The antibody Fv covered a surface of strands and connecting loops on its target, a C-type lysozyme inhibitor domain-containing protein from an unclassified Halobacteriovorax. The surface mixed polar, charged and hydrophobic side chains. All structures and binding effects here were computed and would need confirmation by experiment.

Target sequence, possibly a single domain: MTLLLALVSSISISAREFNCNIKMNGEEVHNTSFKVSAGESIKFADSPSLKFYLKSMKDDKFELQAYDVEKASRTYAIGKVRESGDILNYTLWTRSALIESECLLK

Starting design: VH: QVQLQQSGAELVKPGASVKLSCTPSGFSFTEYFIQWVKQRPEQGLEWIGRILPYNGYTKYDPKFQGKATITADTSSNTAYLQLSSLTSEDTAVYYCASMEIRKGFGSGFDYWGQGTTVTVSS VL: DIEMTQSPSSLGVSVGEKVTMSCKSSQNLLSSSSNRNYLAWYQQKPGQSPKLLIYWASTRESGVPDRFTGTGSGTDFTLTISSVKAEDLAVYYCQQSRKTPYTFGAGTKLELK

Folding the sequences together gives this model.
């Protein structure tokens, strides 16, 4: 019990803080900050049609994912984000929309 | 070489409408926002609005809603600004300008047309 | 709307002088998601269209001479010309693109003495 709680706390201590935005057709529609622990996936935006996630992976890799509820489809960008000021960018360009998201490591 | 070619000067009567054009060359039209800016003599610059030509999405300064209509025709690589119900307040130089999507947010208006003078006289 | 206040409204200088001009915004132009200030500077020479000089407060547009320097963050910004040339006669505008509607300052007119 005690050792298990210490391991959970250790994971939380190693969390990385991000600021993420979403733009639609060049206009910012969402901006938030949150922490991501190793191996964790955080939903940072939640709308009826689109959900956005940032997932911590091995070797300083992160996955920025958009889930389209109506199509039941996932699109994503993966990249290494190692130092304060590094940015992971996601772009989806369709006939009806330009959707962009940037996640900045603080 | 990037250039934005605008249509020629307009002399129009109050109450009329005018449609100005902006034709870029030297870049893929659908990879830029096209901005429209008004400048009256001895006065500053006023942003009217923008269009993303790829999907036709527009955004306007509320002051110009009902006055201005921004459109684009990707087959002719031309953006348009239509001004309706013209008054003396609409006498100005009108610029189109580009903002590159891939350069990133806040990257400024990197290319400007030569401007089109609209004169509204009774 | 974000108001942009430039000062001075005009400035008389001699060739070779260092010049500074101020731009203040009514709201913070720093984007926390990109760590960039969405502030641009434009030069408009008599009879010409505006020309982009500086974006993100301090990044020189390609082809702009290094005598032009932008500084500042948040709400307070400065454009500096380290050694003015006769060709720098113009009105200089700052512009925010943090929030629509995009807005310009009233300009600073640079005149030679």
């Amino acid at each position: 019990m005690t050792l298990l709680l210490a391991l959970v706390s250790s994971i939380s201590i190693s969390a990385r803080e991000f600021n993420c935005n979403i733009k639609m057709n060049g206009e910012e529609v969402h901006n938030t900050s949150f922490k991501v622990s190793a191996g964790e996936s955080i939903k940072f935006a939640d709308s009826p049609s689109l959900k956005f996630y940032l997932k911590s992976m091995k070797d300083d890799k992160f996955e920025l994912q958009a889930y389209d509820v109506e199509k039941a489809s996932r699109t994503y960008a993966i990249g290494k984000v190692r130092e304060s000021g590094d940015i992971l960018n996601y772009t989806l360009w369709t006939r009806s929309a330009l959707i962009e998201s940037e996640c900045l490591l603080k | 070489q990037v250039q934005l070619q605008q249509s020629g000067a307009e002399l129009v009567k109050p109450g009329a409408s005018v449609k100005l054009s902006c034709t870029p060359s030297g870049f893929s039209f659908t990879e830029y926002f096209i901005q429209w800016v008004k400048q009256r003599p001895e006065q500053g610059l006023e942003w009217i609005g923008r269009i993303l030509p790829y999907n036709g999405y527009t955004k306007y300064d509320p002051k110009f809603q009902g006055k201005a209509t921004i459109t684009a025709d990707t087959s002719s690589n031309t953006a348009y600004l239509q001004l309706s119900s013209l008054t003396s307040e609409d006498t100005a130089v009108y610029y189109c300008a580009s903002m590159e999507i891939r350069k990133g947010f806040g990257s400024g208006f990197d290319y400007w047309g030569q401007g089109t003078t609209v004169t509204v006289s009774s | 709307d974000i108001e942009m206040t430039q000062s001075p409204s005009s400035l008389g200088v001699s060739v070779g002088e260092k010049v500074t001009m101020s731009c203040k915004s009514s709201q913070n132009l720093l984007s926390s998601s990109s760590n960039r200030n969405y502030l641009a500077w434009y030069q408009q020479k008599p009879g010409q269209s505006p020309k982009l000089l500086i974006y993100w407060a301090s990044t020189r547009e390609s082809g702009v001479p290094d005598r032009f320097t932008g500084t500042g963050s948040g709400t307070d910004f400065t454009l500096t010309i380290s050694s003015v040339k006769a060709e720098d006669l113009a009105v200089y505008y700052c512009q925010q693109s943090r929030k629509t509607p995009y807005t310009f300052g009233a300009g600073t007119k640079l005149e030679l003495k």

Numbering is sequential along each chain. Each variant was compared with the template, the best design up to that point. The starting design, which had no reliably modelled binding position, was the first template.

The variant with isoleucine in place of heavy-chain Tyr54, in CDR-H2, was predicted to bind better. The complex became well defined, with isoleucine resting against target Arg95. A nonpolar side chain may have suited the hydrocarbon stem of that arginine. This variant became the template.

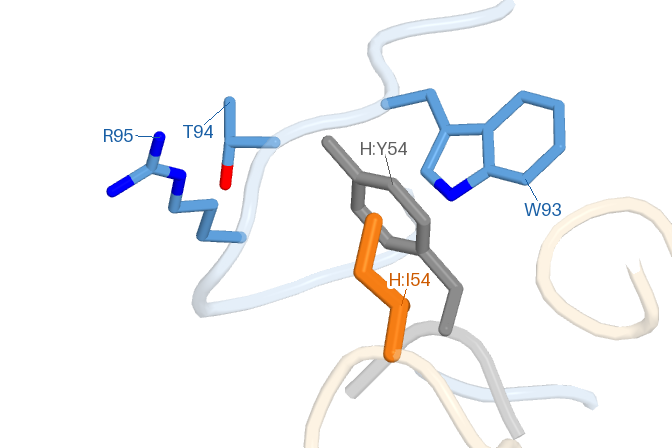
Isoleucine (new, orange) in place of heavy-chain Tyr54 (old, gray), with target Trp93, Thr94 and Arg95 (blue). Each close-up shows one of several predicted models, with close polar atoms joined by dashes; some don't hold up in repeat predictions, and the text doesn't count them.

Phenylalanine in place of heavy-chain Ile54, arginine in place of heavy-chain Lys59 and glutamate in place of light-chain Ser32 left the modelled hold about as it was. Phenylalanine lay against target Trp93 and Thr94 instead of Arg95, and arginine preserved lysine's salt bridge to target Glu27. Glutamate gave up serine's hydrogen bond to target Asn19. Heavy-chain Arg50 and Asn55 also lost contacts, so gains and losses may have cancelled. The template was retained.

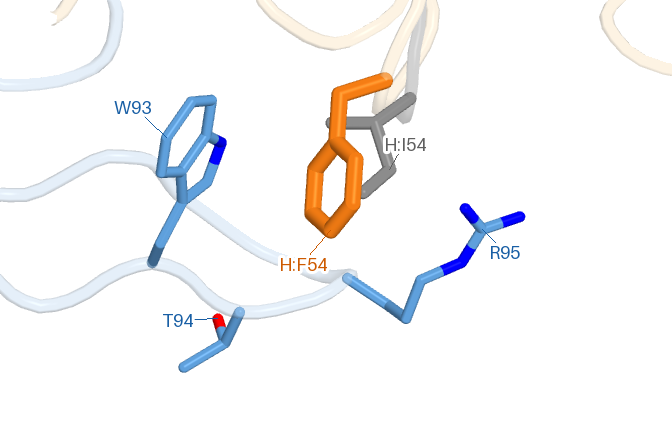
Phenylalanine in place of heavy-chain Ile54, with target Trp93, Thr94 and Arg95.

Our model estimated that leucine in place of heavy-chain Phe105, in CDR-H3, diminished binding. Phenylalanine had leaned on target Lys23, whereas the variant could not be placed reliably. An aromatic face probably suited the long lysine side chain better.

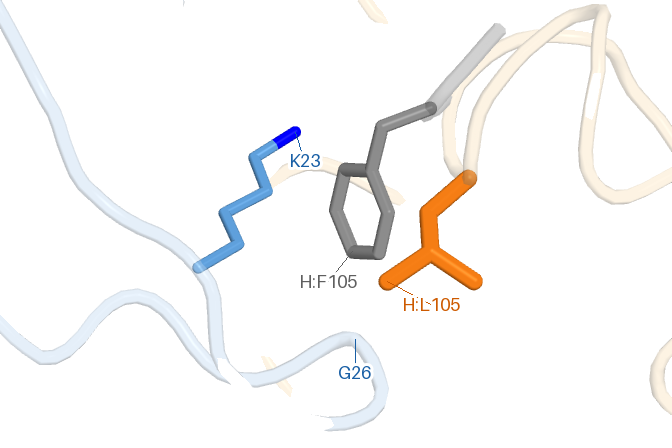
Leucine in place of heavy-chain Phe105, with target Lys23 and Gly26.

With only glutamate in place of light-chain Ser32, in CDR-L1, the binder was predicted to engage the target about as strongly as the template did. The hydrogen bond to target Asn19 gave way to glancing contact with Asn19 and Leu104, suggesting that the bond was dispensable. The template stayed.

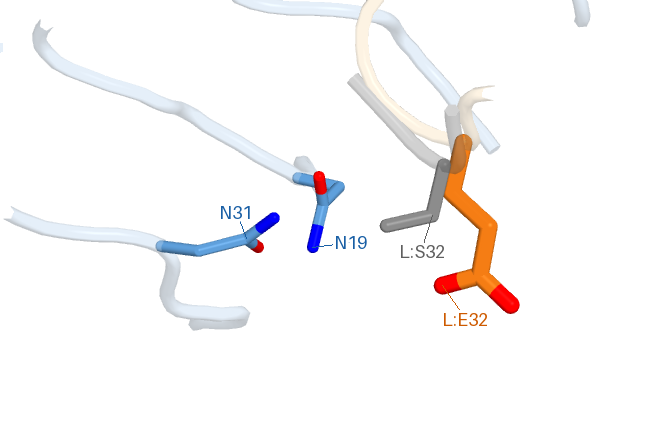
Glutamate in place of light-chain Ser32, with target Asn19 and Asn31.

For valine in place of heavy-chain Ile54, the computed call was no appreciable difference. The shorter side chain only grazed target Trp93, Thr94 and Arg95, so close packing on Arg95 was apparently not essential. Isoleucine was kept.

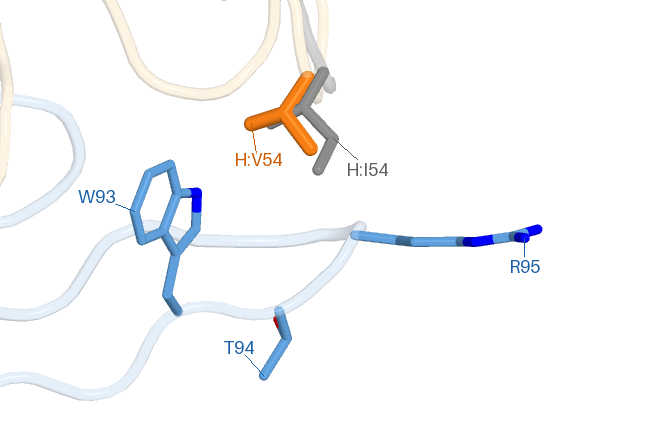
Valine in place of heavy-chain Ile54, with target Trp93, Thr94 and Arg95.

The variant with isoleucine in place of heavy-chain Glu31, in CDR-H1, was predicted to bind worse. Glutamate had lain against target Trp93, and without it the binding position became uncertain. A branched, nonpolar residue may have fitted poorly there, although the contacts did not establish why.

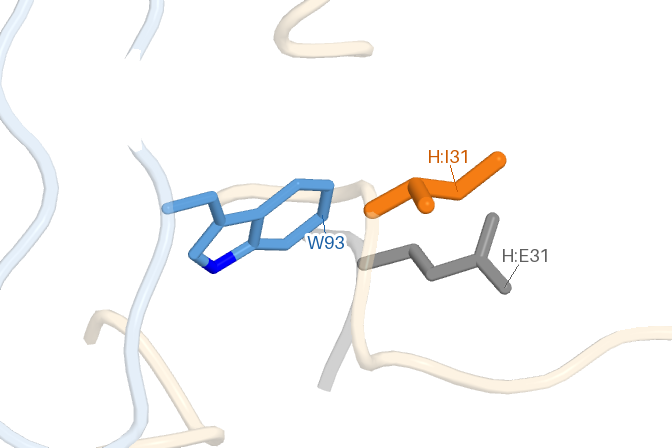
Isoleucine in place of heavy-chain Glu31, with target Trp93.

Serines in place of heavy-chain Thr30 and Asn55, with phenylalanine in place of light-chain Ser32, left the predicted hold far looser. No dependable complex emerged. Thr30 had only brushed target Trp93, and Ser32 had bonded to target Asn19. Asn55 had hydrogen-bonded to both target Asn25 and the backbone of target Ser96, a span that serine was perhaps too short to cover.

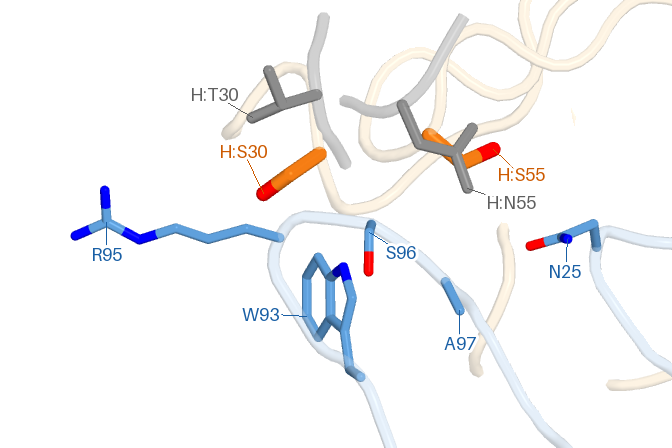
Serines in place of heavy-chain Asn55 and Thr30, with target Asn25, Trp93 and Ser96.

Our model estimated that tryptophan in place of heavy-chain Ile54, with serine in place of heavy-chain Asn55, greatly diminished binding. The binder again had no settled position. The repeated drop pointed toward the loss of the Asn55 amide, but bulky tryptophan could also have crowded the target loop around Arg95.

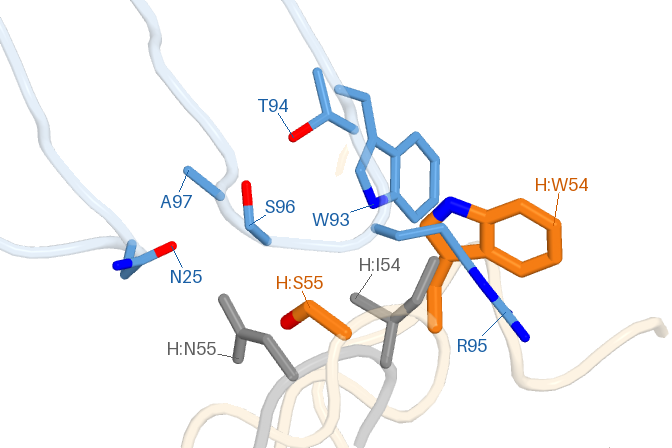
Serine and tryptophan in place of heavy-chain Asn55 and Ile54, with target Asn25, Arg95 and Ser96.

With isoleucine in place of heavy-chain Phe29, phenylalanine in place of heavy-chain Ile54 and glutamate in place of light-chain Ser32, the binder was predicted to engage the target more strongly. Phe54 spread across target Trp93, Arg95, Ala97 and Leu98, a largely hydrophobic patch suited to a ring. Light-chain Ser33 switched its hydrogen bond from target Asn21 to Asn19, which Glu32 only grazed, and heavy-chain Glu31 left target Trp93. Position 29 made no steady contact with either side chain. Since Phe54 and Glu32 had earlier appeared without benefit, Ile29 may have helped indirectly, though it was never tested alone. All three replacements entered the template.

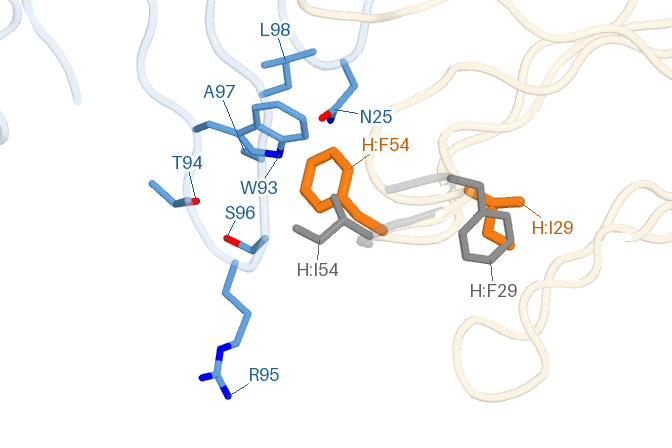
Phenylalanine and isoleucine in place of heavy-chain Ile54 and Phe29, with target Trp93, Arg95, Ala97 and Leu98.

For leucine in place of heavy-chain Arg50, in CDR-H2, the computed call was worse. Arginine had formed a salt bridge with target Glu27 and a hydrogen bond to the backbone of target Gly26, and leucine could supply neither. Heavy-chain Phe54 also slipped off target Ala97 and Leu98. New contacts, including a hydrogen bond from heavy-chain Tyr57 to Glu27, evidently did not compensate.

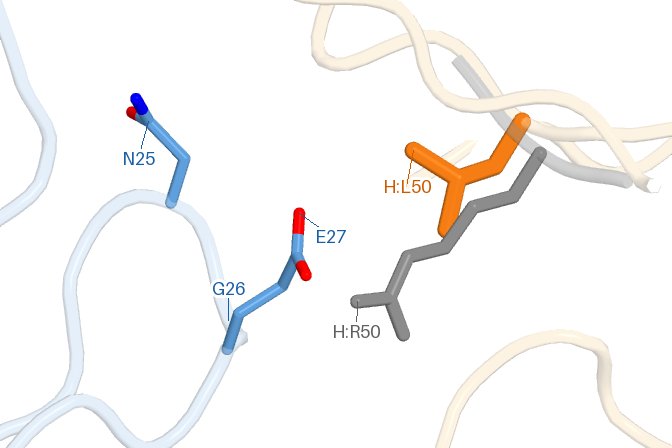
Leucine in place of heavy-chain Arg50, with target Asn25, Gly26 and Glu27.

The variant with leucine in place of heavy-chain Phe54 and proline in place of light-chain Asn35 was predicted to bind far worse. Its placement was unreliable. Leucine may have covered less of the hydrophobic patch, or proline may have distorted CDR-L1, where asparagine had rested on target Leu104.

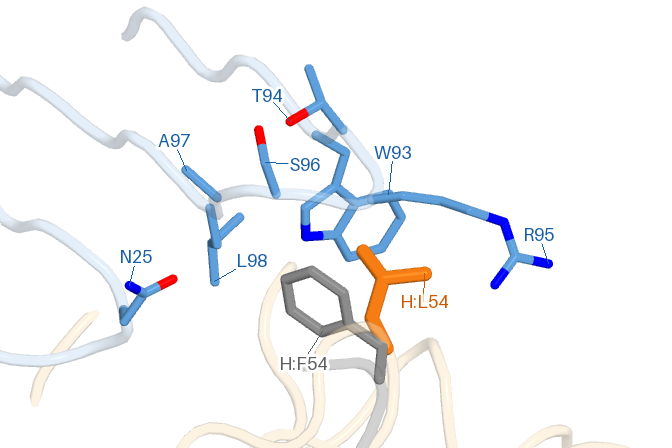
Leucine in place of heavy-chain Phe54, with target Trp93, Arg95, Ala97 and Leu98.

Arginine in place of heavy-chain Lys59, glycine in place of light-chain Asn35 and lysine in place of light-chain Thr59 left the modelled hold tighter. Arginine kept the packing and salt bridge with target Glu27, glycine made only slight contact with target Leu104, and light-chain position 59 still had no steady partner. These contacts did not explain the gain. The variant became the template.

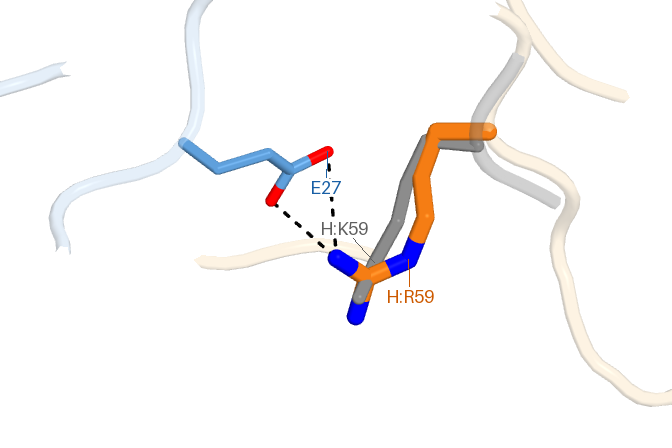
Arginine in place of heavy-chain Lys59, with target Glu27.

Our model estimated that tyrosine, lysine and aspartate in place of heavy-chain Phe33, Arg50 and Leu52, respectively, sharply diminished binding. No clear binding position remained. Phe33 had lain against target Asn25 and Gly26, Arg50 had bonded to Gly26 and Glu27, and Leu52 had contacted Asn25 and Leu98. Burying aspartate's charge there was plausibly costly, but any of the three could have contributed.

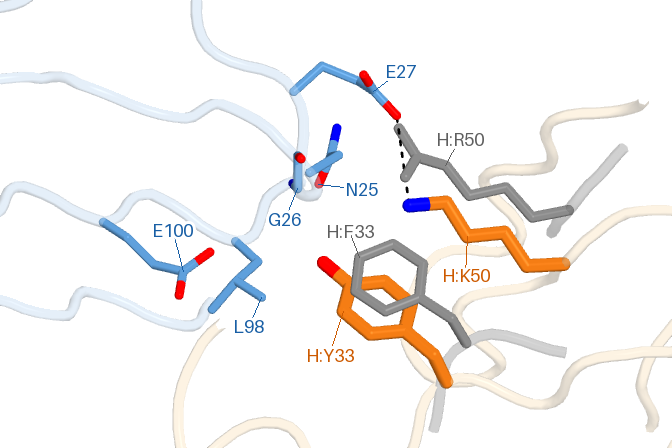
Tyrosine and lysine in place of heavy-chain Phe33 and Arg50, with target Asn25, Gly26 and Glu27.

With aspartate, isoleucine and methionine in place of light-chain Gly35, Arg36 and Tyr38, respectively, the binder was predicted to engage the target far less strongly. The complex was poorly defined, although the original residues had only skimmed target Leu104 (Gly35) and Glu102 (Arg36 and Tyr38). Adding negative charge and removing positive charge near Glu102 may have caused repulsion, or the loop may have changed shape.

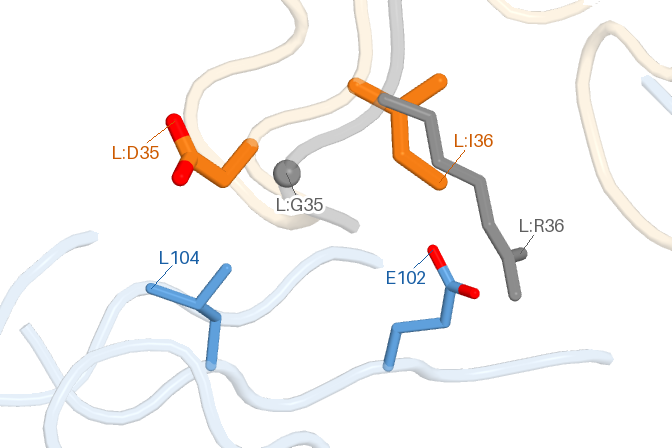
Aspartate and isoleucine in place of light-chain Gly35 and Arg36, with target Glu102 and Leu104.

For arginine in place of heavy-chain Thr30 and threonine in place of heavy-chain Met99, the computed call was better. Position 30 still only brushed target Trp93, position 99 still lacked steady contact, and heavy-chain Phe33 left target Asn25. The contacts offered no explanation. Both replacements were carried forward.

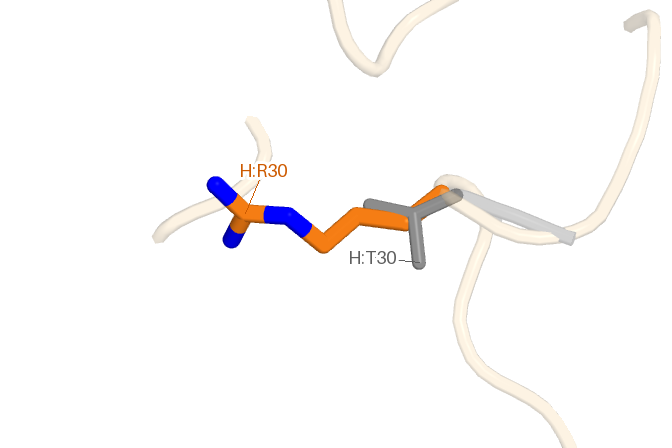
Arginine in place of heavy-chain Thr30, with no target residue near enough to be drawn.

The variant with leucine in place of heavy-chain Arg50 and arginine in place of heavy-chain Ser107 was predicted to bind worse. The bonds from position 50 to target Gly26 and Glu27 disappeared again, and Arg107, like serine, found no steady partner. Heavy-chain Phe33, Tyr57 and Phe105 gained contacts, but the result matched that of Leu50 alone.

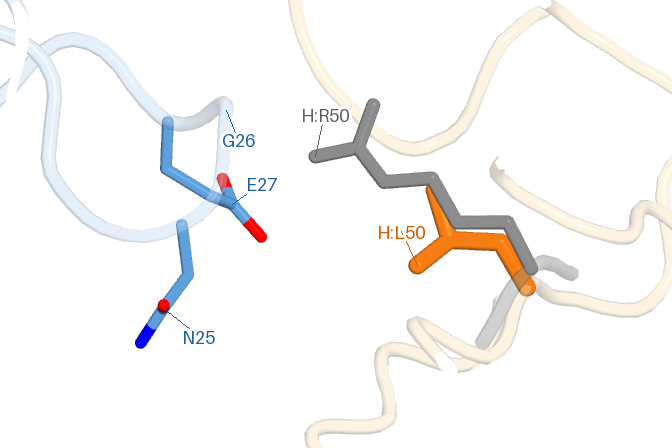
Leucine in place of heavy-chain Arg50, with target Asn25, Gly26 and Glu27.

Serine in place of heavy-chain Glu100, with leucines in place of heavy-chain Phe105 and light-chain Tyr102, left the predicted hold looser. Leu105 still reached target Gly26 but not Lys23, and heavy-chain Phe33 and Arg50 lost contact with Gly26. The other two positions had no steady contacts before or after. The result was consistent with the earlier effect of Leu105 alone.

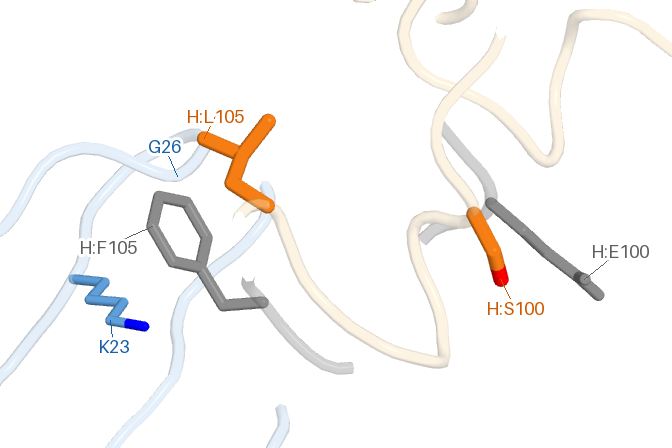
Leucine and serine in place of heavy-chain Phe105 and Glu100, with target Lys23 and Gly26.

The best design was the template that introduced heavy-chain Arg30 and Thr99. It also carried heavy-chain Ile29, Phe54 and Arg59 and light-chain Glu32, Gly35 and Lys59. It had a confidently modelled interface and was predicted to bind far better than the starting design.

Final design: VH: QVQLQQSGAELVKPGASVKLSCTPSGFSIREYFIQWVKQRPEQGLEWIGRILPFNGYTRYDPKFQGKATITADTSSNTAYLQLSSLTSEDTAVYYCASTEIRKGFGSGFDYWGQGTTVTVSS VL: DIEMTQSPSSLGVSVGEKVTMSCKSSQNLLSESSGRNYLAWYQQKPGQSPKLLIYWASKRESGVPDRFTGTGSGTDFTLTISSVKAEDLAVYYCQQSRKTPYTFGAGTKLELK

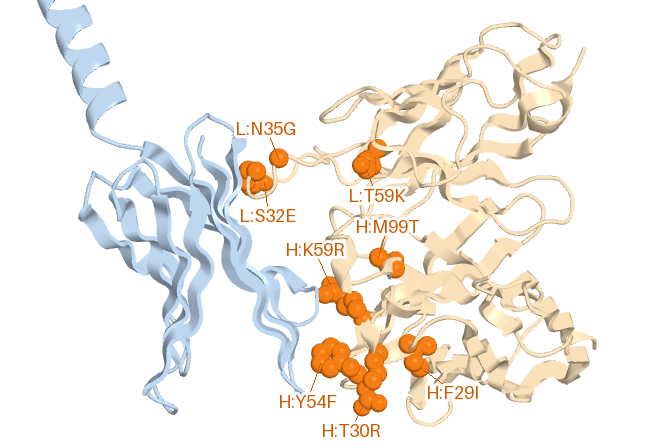
The final complex, with the target in pale blue, the binder in pale orange and side chains that differ from the start as orange spheres.

Overall, the predictions favored an interface led by CDR-H2. Target Glu27 called for positive charge, supplied by heavy-chain Arg50 and by arginine or lysine at heavy-chain position 59. The patch of target Trp93, Arg95, Ala97 and Leu98 suited nonpolar packing by heavy-chain Phe54, with heavy-chain Ile101 and Arg102 also against Trp93. The amide of heavy-chain Asn55 linked target Asn25 and Ser96, while heavy-chain Phe33, Leu52, Tyr57 and Phe105 covered the target from Lys23 to Glu27. Light-chain Ser33 added hydrogen bonds to target Asn19 and Asn21.

The predictions argued most directly against leucine at heavy-chain position 50 or 105, isoleucine at 31 and a return to tyrosine at 54. Serine at heavy-chain position 55, aspartate at 52, and proline or aspartate at light-chain position 35 were also suspect, but were seen only in combination with other replacements.